The target was an ABM domain-containing protein from Saprospira grandis.

Target sequence: MKEQKLTIVAQLEVKAEKVEFIKEELFKLVSATRLEEGCITYDLNQDLKDPNSFLIYELWESRALWEQHMQSEHLLAYREAAADALVQFSVQEMQGLEP

Starting minibinder sequence: GISADEFFRRVLRRYREFLRRHPRPTAAQLREFFMQQRLRLFERYLPGGRTLTGDEYREYVRGDRMIVDFARARIAAAEANN

Folding the sequences together gives this model.
């Protein structure tokens, strides 16, 4: 059976004084994540009206490969670097729709 | 919500039960067990796209580190015995 691709939308609001620090950490996370098996898309976006708000759009070949990403050393390192820098965080798990 | 300490105590209880079923677990069995505990922690904090506060995020990160540290010691011991 063919596995369904998984869309992930991660959103974070960063403490204003931590924005530049977190951008650097996110760039490292993006670079490492894009090399992972199953990572189709991993795009970091900053809100045009709220520079403290970021969105990561992710597309994965399967949930299982995304779950491997959730255990990666580079994601663990990012989360620990960001632990005291966030105001809010959410993750939505989605299925892509085709017309 | 549940604290990282309370969640980790549940991980320890599940681990004891796991050892009763697998008294000499392989490194692969340990990796799978602890992967599932980390996914359970994620689901406890972030089910269905719920927004965490900064304090909740910090507690999630702390809980995950506790599982990781415990898992690494157990996996290393299993690898050394093989």

All structures and binding effects here were computed, and none was checked by experiment.

## Step 1: position 54

The binder's G54, in helix 3, made a backbone hydrogen bond with target V87. The binder was modified by G to W at position 54, and its predicted affinity fell sharply.

Tryptophan kept that bond, added one to the backbone of target A83, and lay against target K15, D84, L86 and V87. However, binder V61 lost contact with target A83, suggesting that the bulky ring disturbed how the helix sat. The starting sequence remained the working design.

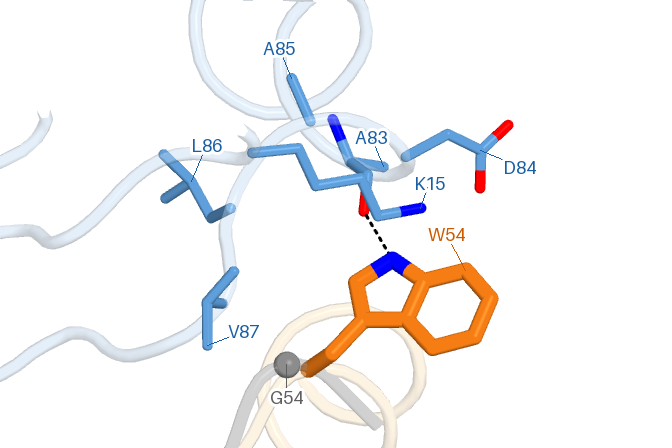
G to W at position 54, with the old residue gray, the new one orange, and target residues including K15, A83, D84, L86 and V87 blue. Throughout, dashed lines are the polar contacts of just the one model drawn; some don't hold up in repeat predictions, and the text doesn't count them.

## Step 2: positions 50, 58 and 64

This step combined R to Q at position 50, R to Y at position 58 and D to E at position 64. Binder R50 grazed target F89 and S90, R58 formed a salt bridge with target D84 near the like-charged K15, and D64 paired with target R79. The predicted outcome was no real change in binding.

Q50 stayed peripheral, Y58 rested on target A83 and D84, and E64 kept its salt bridge while reaching target L76. New packing may have offset the lost charge pair. None of the changes was kept.

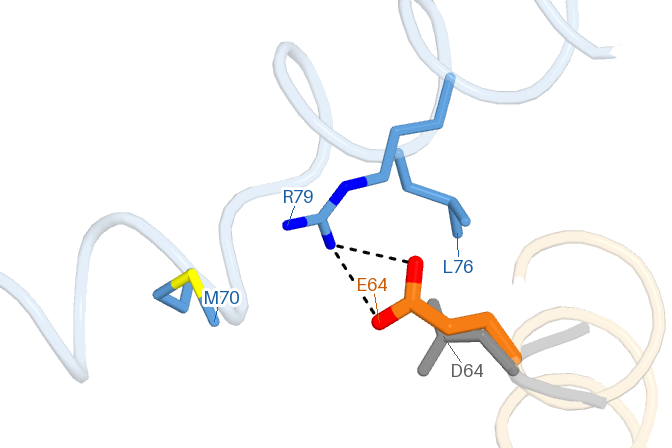
D to E at position 64, with target M70, L76 and R79.

## Step 3: position 38

In helix 2, binder R38 sat near another positive charge, target R79. Applied here, R to L at position 38 was predicted to be detrimental to binding.

Leucine removed the apparent repulsion but only brushed target Q71. A long polar side chain may have suited this spot better, although the contacts did not establish why. Arginine stayed.

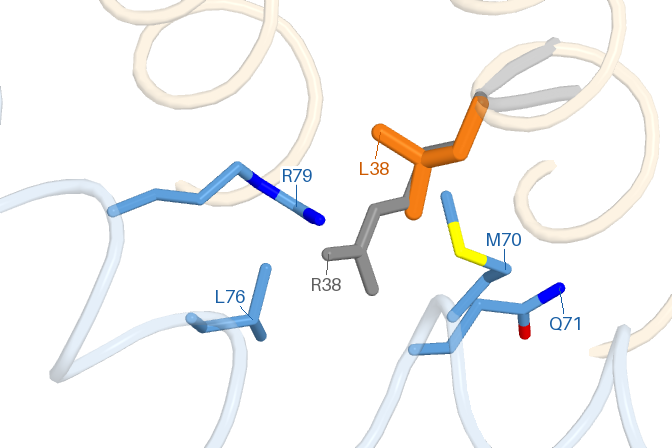
R to L at position 38, with target M70, Q71, L76 and R79.

## Step 4: position 47

Binder P47 lay in the loop between helices 2 and 3, without lasting target contact. Modeling suggested that, upon changing P to G at position 47, the binder gained affinity.

Glycine did not engage the target either, and binder G49 lost its backbone hydrogen bond with target V91, so the contacts did not explain the gain. Removing proline's rigid ring perhaps let the loop settle with less strain. This became the working design.

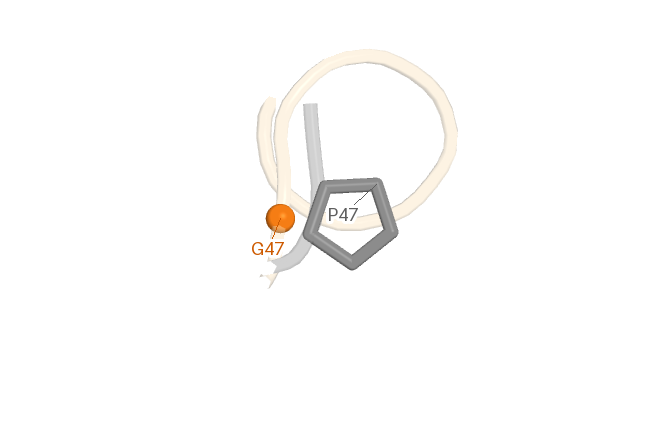
P to G at position 47, with no target residue near enough to draw.

## Step 5: position 50

In the same loop, binder R50 only skimmed target F89 and S90. The binder was altered by R to K at position 50, and its predicted affinity held steady.

Lysine had the same charge and the same marginal contact, which probably left the target little to distinguish. It was not adopted.

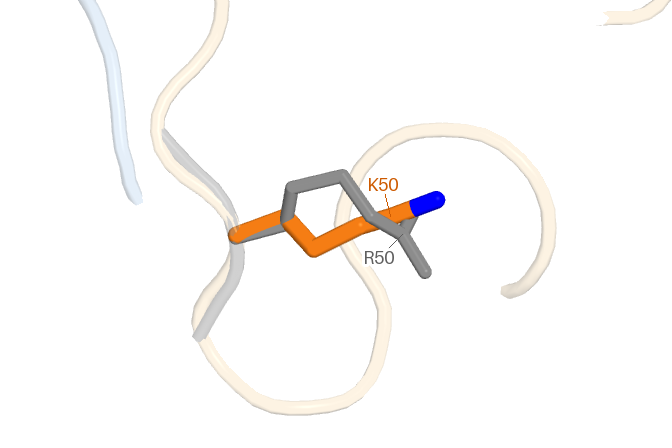
R to K at position 50, with no target residue within drawing range.

## Step 6: position 16

Binder R16, in helix 1, had no persistent contact with the target. The computed outcome of R to E at position 16 was essentially unchanged binding.

Glutamate made none either, so the charge reversal was probably too remote to matter. R16 was retained.

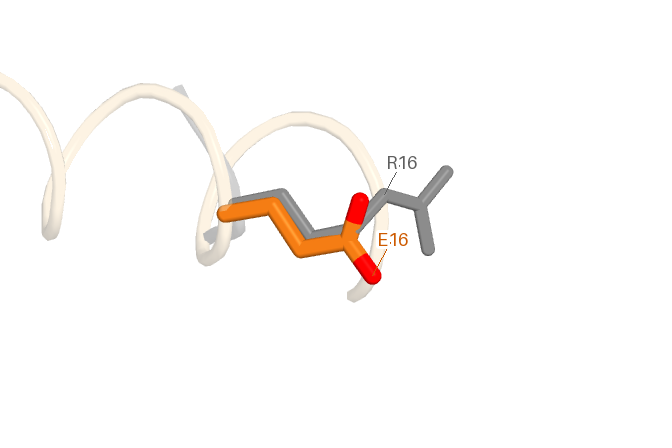
R to E at position 16, with no target residue close enough to show.

## Step 7: positions 35, 64 and 72

The changes were M to A at position 35, D to L at position 64 and R to D at position 72. Binder M35 rested on target Q71, D64 formed a salt bridge with target R79, and R72 now only grazed target E73 and L76. Together, the changes were predicted to be beneficial for binding.

A35 still touched target Q71 and hydrogen-bonded to it through its own backbone, L64 settled against target L76, and D72 had no stable contact. Binder Y57 gained contact with target R79, while binder R38 no longer sat near that like charge. Hydrophobic packing and a closer approach to Q71 plausibly helped, but no single change could be credited. All three entered the working design.

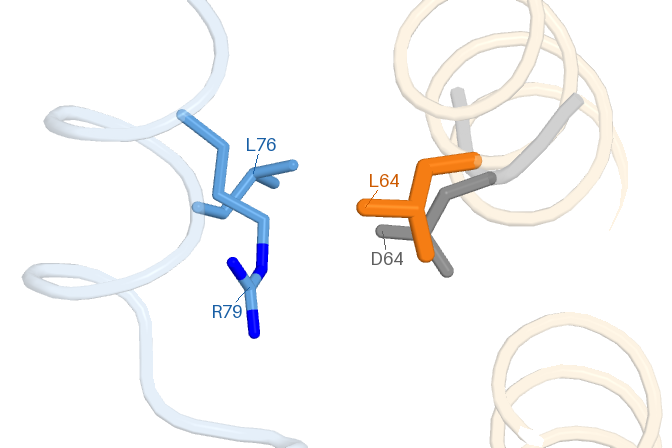
D to L at position 64, with target L76 and R79.

## Step 8: position 61

Binder V61, in helix 3, lay against target R79, E80 and A83. Modeling suggested that, with V to Y at position 61, the binder retained its affinity.

Tyrosine covered the same residues, while binder Y57 lost contact with target R79. The site apparently had room for a ring without rewarding it, and valine stayed.

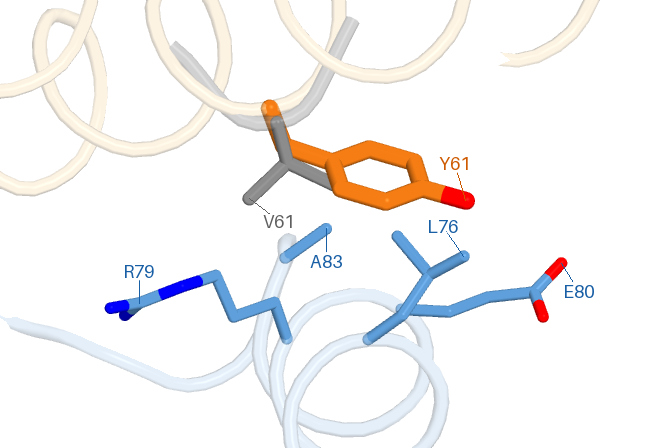
V to Y at position 61, with target L76, R79, E80 and A83.

## Step 9: position 42

Binder F42, in helix 2, occupied a hydrophobic patch of target W66, M70 and V91. The binder was modified by F to H at position 42, and its expected affinity held level.

Histidine reached the whole patch, so its flat ring probably stood in for phenylalanine despite being more polar. The working design kept F42.

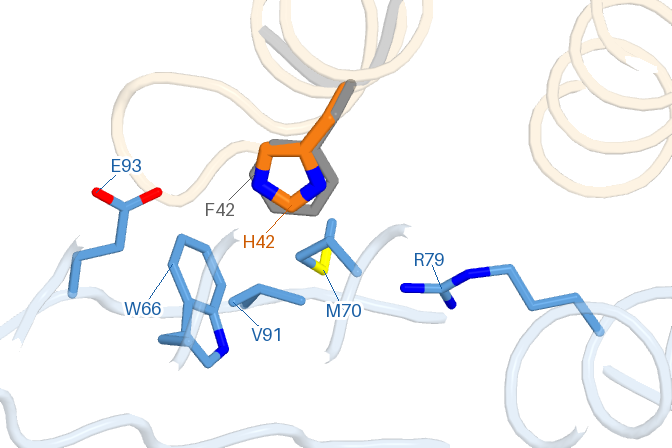
F to H at position 42, with target residues including W66, M70 and V91.

## Step 10: positions 39, 54 and 65

This step joined L to I at position 39, G to V at position 54 and R to Q at position 65. Binder L39 touched target E67 and M70, G54 bonded to the backbone of target V87, and R65 paired with target E80. The predicted outcome was a large loss of binding.

I39 lost target M70, V54 kept its backbone bond while pressing on target L86, and Q65 reduced the salt bridge to a hydrogen bond and packing. Binder R38 gained a bond to the backbone of target M70. Lost packing, crowding and weaker charge pairing could each have contributed, and the set was discarded.

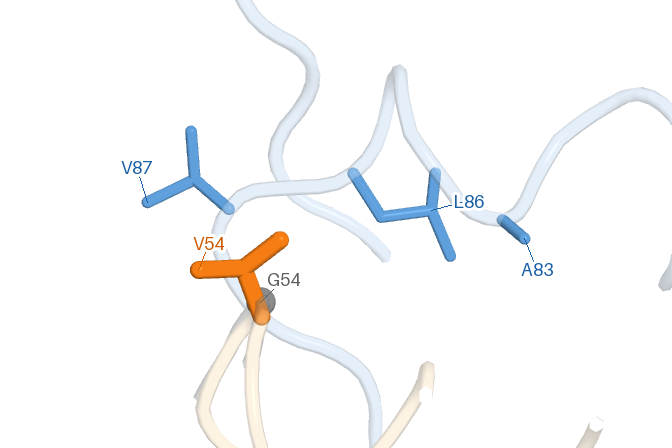
G to V at position 54, with target A83, L86 and V87.

## Step 11: position 58

Binder R58 formed a salt bridge with D84 in a target loop. Applied to the working design, R to K at position 58 was predicted to be neutral for binding.

Lysine preserved the bridge, suggesting that either positive side chain could serve. It was not carried forward.

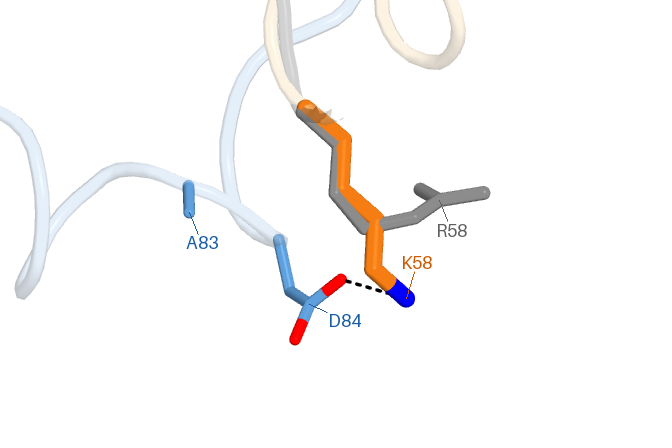
R to K at position 58, with target A83 and D84.

## Step 12: positions 38, 42 and 60

The changes were R to K at position 38, F to V at position 42 and Y to N at position 60. Binder R38 now hydrogen-bonded to target Q71, F42 covered target W66, M70 and V91, and Y60 leaned on target R79. Modeling suggested that the binder lost affinity.

K38 still bonded to target Q71, and N60 and binder Y57 bonded to target R79, but V42 scarcely reached target M70. Binder A35 also lost target Q71, and binder L46 lost target S90. The new hydrogen bonds probably could not repay uncovering the hydrophobic patch, though valine was not tested alone. None was kept.

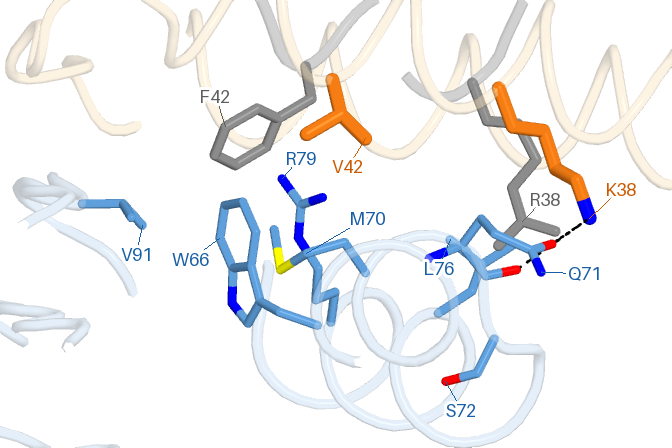
R to K at position 38 and F to V at position 42, with target residues including W66, M70, Q71 and V91.

## Step 13: position 49

The backbone of binder G49, in the loop, hydrogen-bonded to target Q92. The binder was altered by G to S at position 49, and its modeled affinity stayed about the same.

Serine lost that bond and only brushed target V91 and Q92, suggesting that the bond contributed little. Glycine remained.

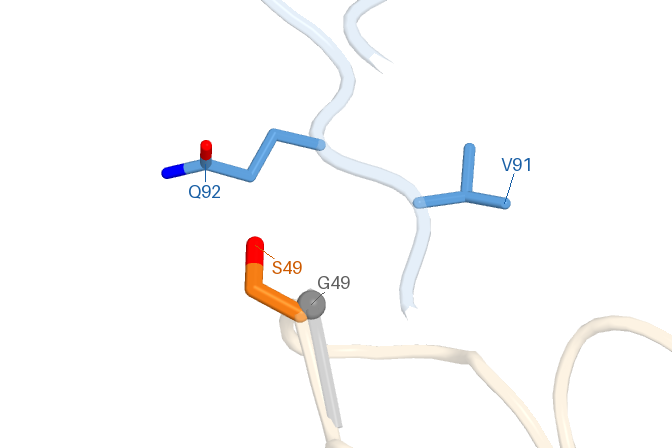
G to S at position 49, with target V91 and Q92.

## Step 14: position 54

G to V at position 54 was next made alone, where the binder's glycine bonded to the backbone of target V87. The predicted outcome was a loss of binding.

Valine kept the bond and touched target L86, but binder Y57 lost target A82. As with tryptophan, adding a side chain cost a contact farther along the helix, pointing to a tight fit. The loss was smaller than in step 10, so the other changes there probably added harm. G54 stayed.

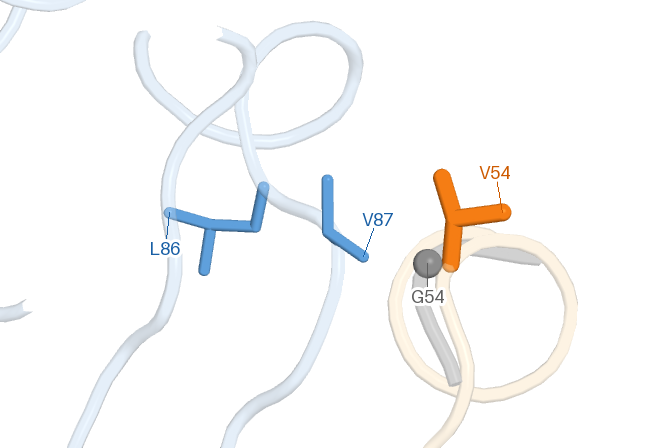
G to V at position 54, with target L86 and V87.

## Step 15: position 42

Binder F42 still covered target W66, M70 and V91. Applied here, F to L at position 42 was predicted to be neutral for binding.

Leucine held target W66 and M70 but lost V91, and binder Y57 slipped off target R79. Taken with histidine and valine, this suggested that reaching W66 and M70 mattered more than aromaticity. Leucine was not adopted.

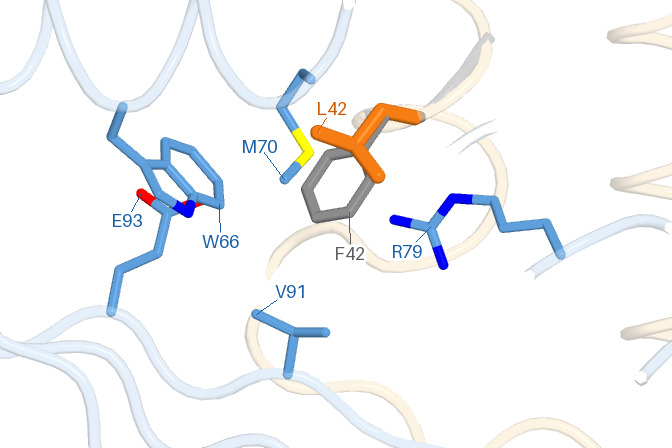
F to L at position 42, with target residues including W66, M70 and V91.

## Step 16: positions 51, 61 and 65

This step combined T to I at position 51, V to T at position 61 and R to P at position 65. Binder T51 touched target Q88, V61 touched target R79, E80 and A83, and R65 paired with target E80. Modeling suggested that the binder lost much of its affinity.

I51 kept its contact, but T61 held only target R79, P65 hardly reached target E80, and binder Y57 lost target R79. Proline was a likely culprit, since it removed the salt bridge and tends to disrupt helices, but its effect was not isolated. The set was dropped.

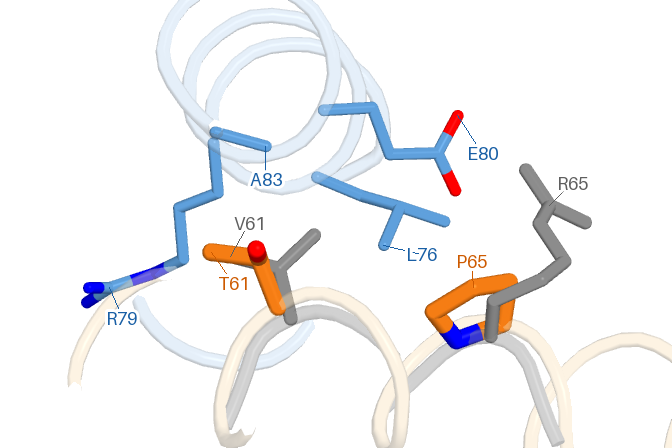
V to T at position 61 and R to P at position 65, with target L76, R79, E80 and A83.

## Step 17: positions 39, 46 and 60

The changes were L to M at position 39, L to E at position 46 and Y to W at position 60. Binder L39 lay against target E67 and M70, L46 against target F89 and S90, and Y60 against target R79. With the binder modified this way, its predicted affinity fell.

M39 kept its contacts, E46 sat on target F89 and V91, and W60 touched target R79 and F89. Binder A35 lost its bond to target Q71, and binder Y57 lost target R79. A charge on a hydrophobic surface was plausibly costly, though tryptophan's bulk may also have hurt. The working design stood.

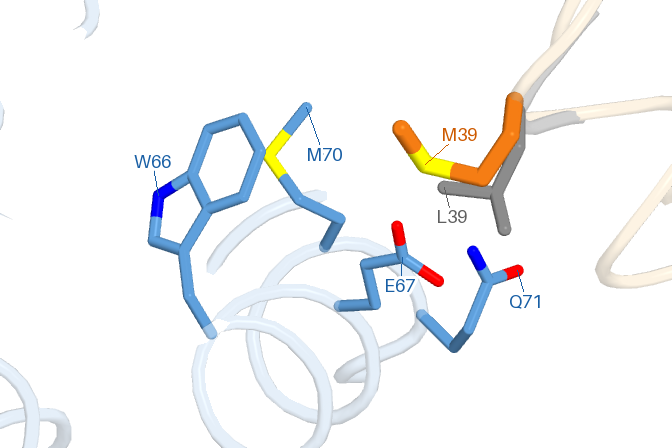
L to M at position 39, with target W66, E67, M70 and Q71.

## Step 18: position 39

L to M at position 39 was made by itself, replacing the leucine that touched target E67 and M70. The computed outcome was no real change in binding.

Methionine additionally reached target W66 and binder R38 bonded to the backbone of target M70, while binder A35 lost its bond to target Q71. These shifts perhaps canceled out, which pointed to position 46, position 60 or both for the loss in step 17. L39 stayed.

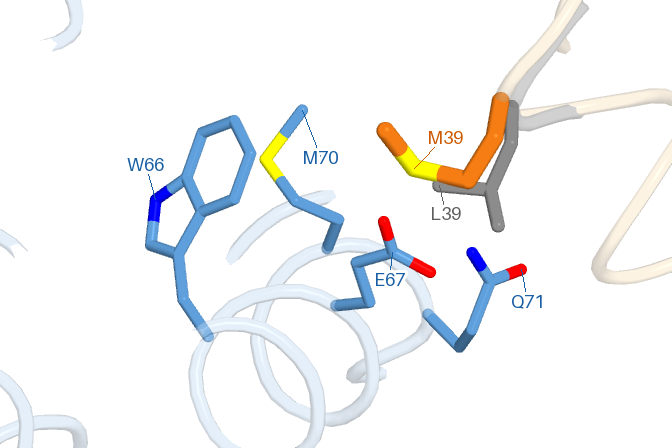
L to M at position 39, beside target W66, E67, M70 and Q71.

## What the predictions favored

The best design came from step 7 and was predicted to bind far better than the start. It carried M to A at position 35, P to G at position 47, D to L at position 64 and R to D at position 72.

Final sequence: GISADEFFRRVLRRYREFLRRHPRPTAAQLREFFAQQRLRLFERYLGGGRTLTGDEYREYVRGLRMIVDFADARIAAAEANN

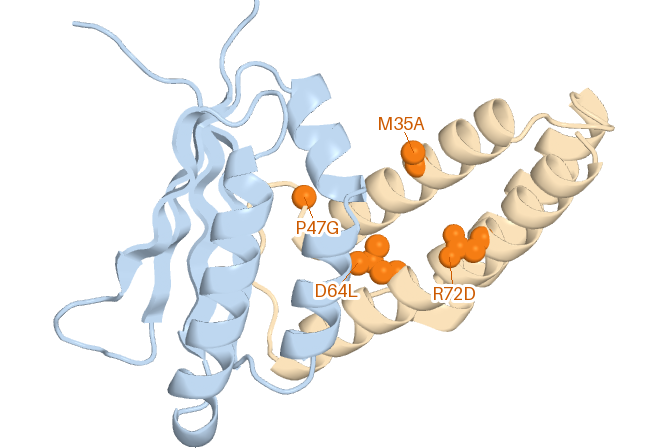
The final complex, with the target pale blue, the binder pale orange, and side chains that differ from the start as orange spheres.

In binder helix 2, the predictions favored a side chain at position 42 large enough to reach target W66 and M70 (F, H or L), flanked by L or M at 39 and probably a nonpolar residue at 46 for target F89. Arginine was preferred to leucine at 38, beside target Q71. In the loop, glycine was preferred to proline at 47. Binder L52 and G54 made backbone bonds to the target strand at F89 and V87.

In helix 3, binder Y57, Y60 and V61 covered the target surface from R79 to A83, and L64 and V68 met target L76. Binder R58 and R65 paired with target D84 and E80, although the charge at 58 appeared replaceable.

The predictions argued most directly against replacing glycine with anything bulky at position 54. From combined changes, and so less certainly, they also disfavored a short side chain at 42, a negative charge at 46 and proline within helix 3.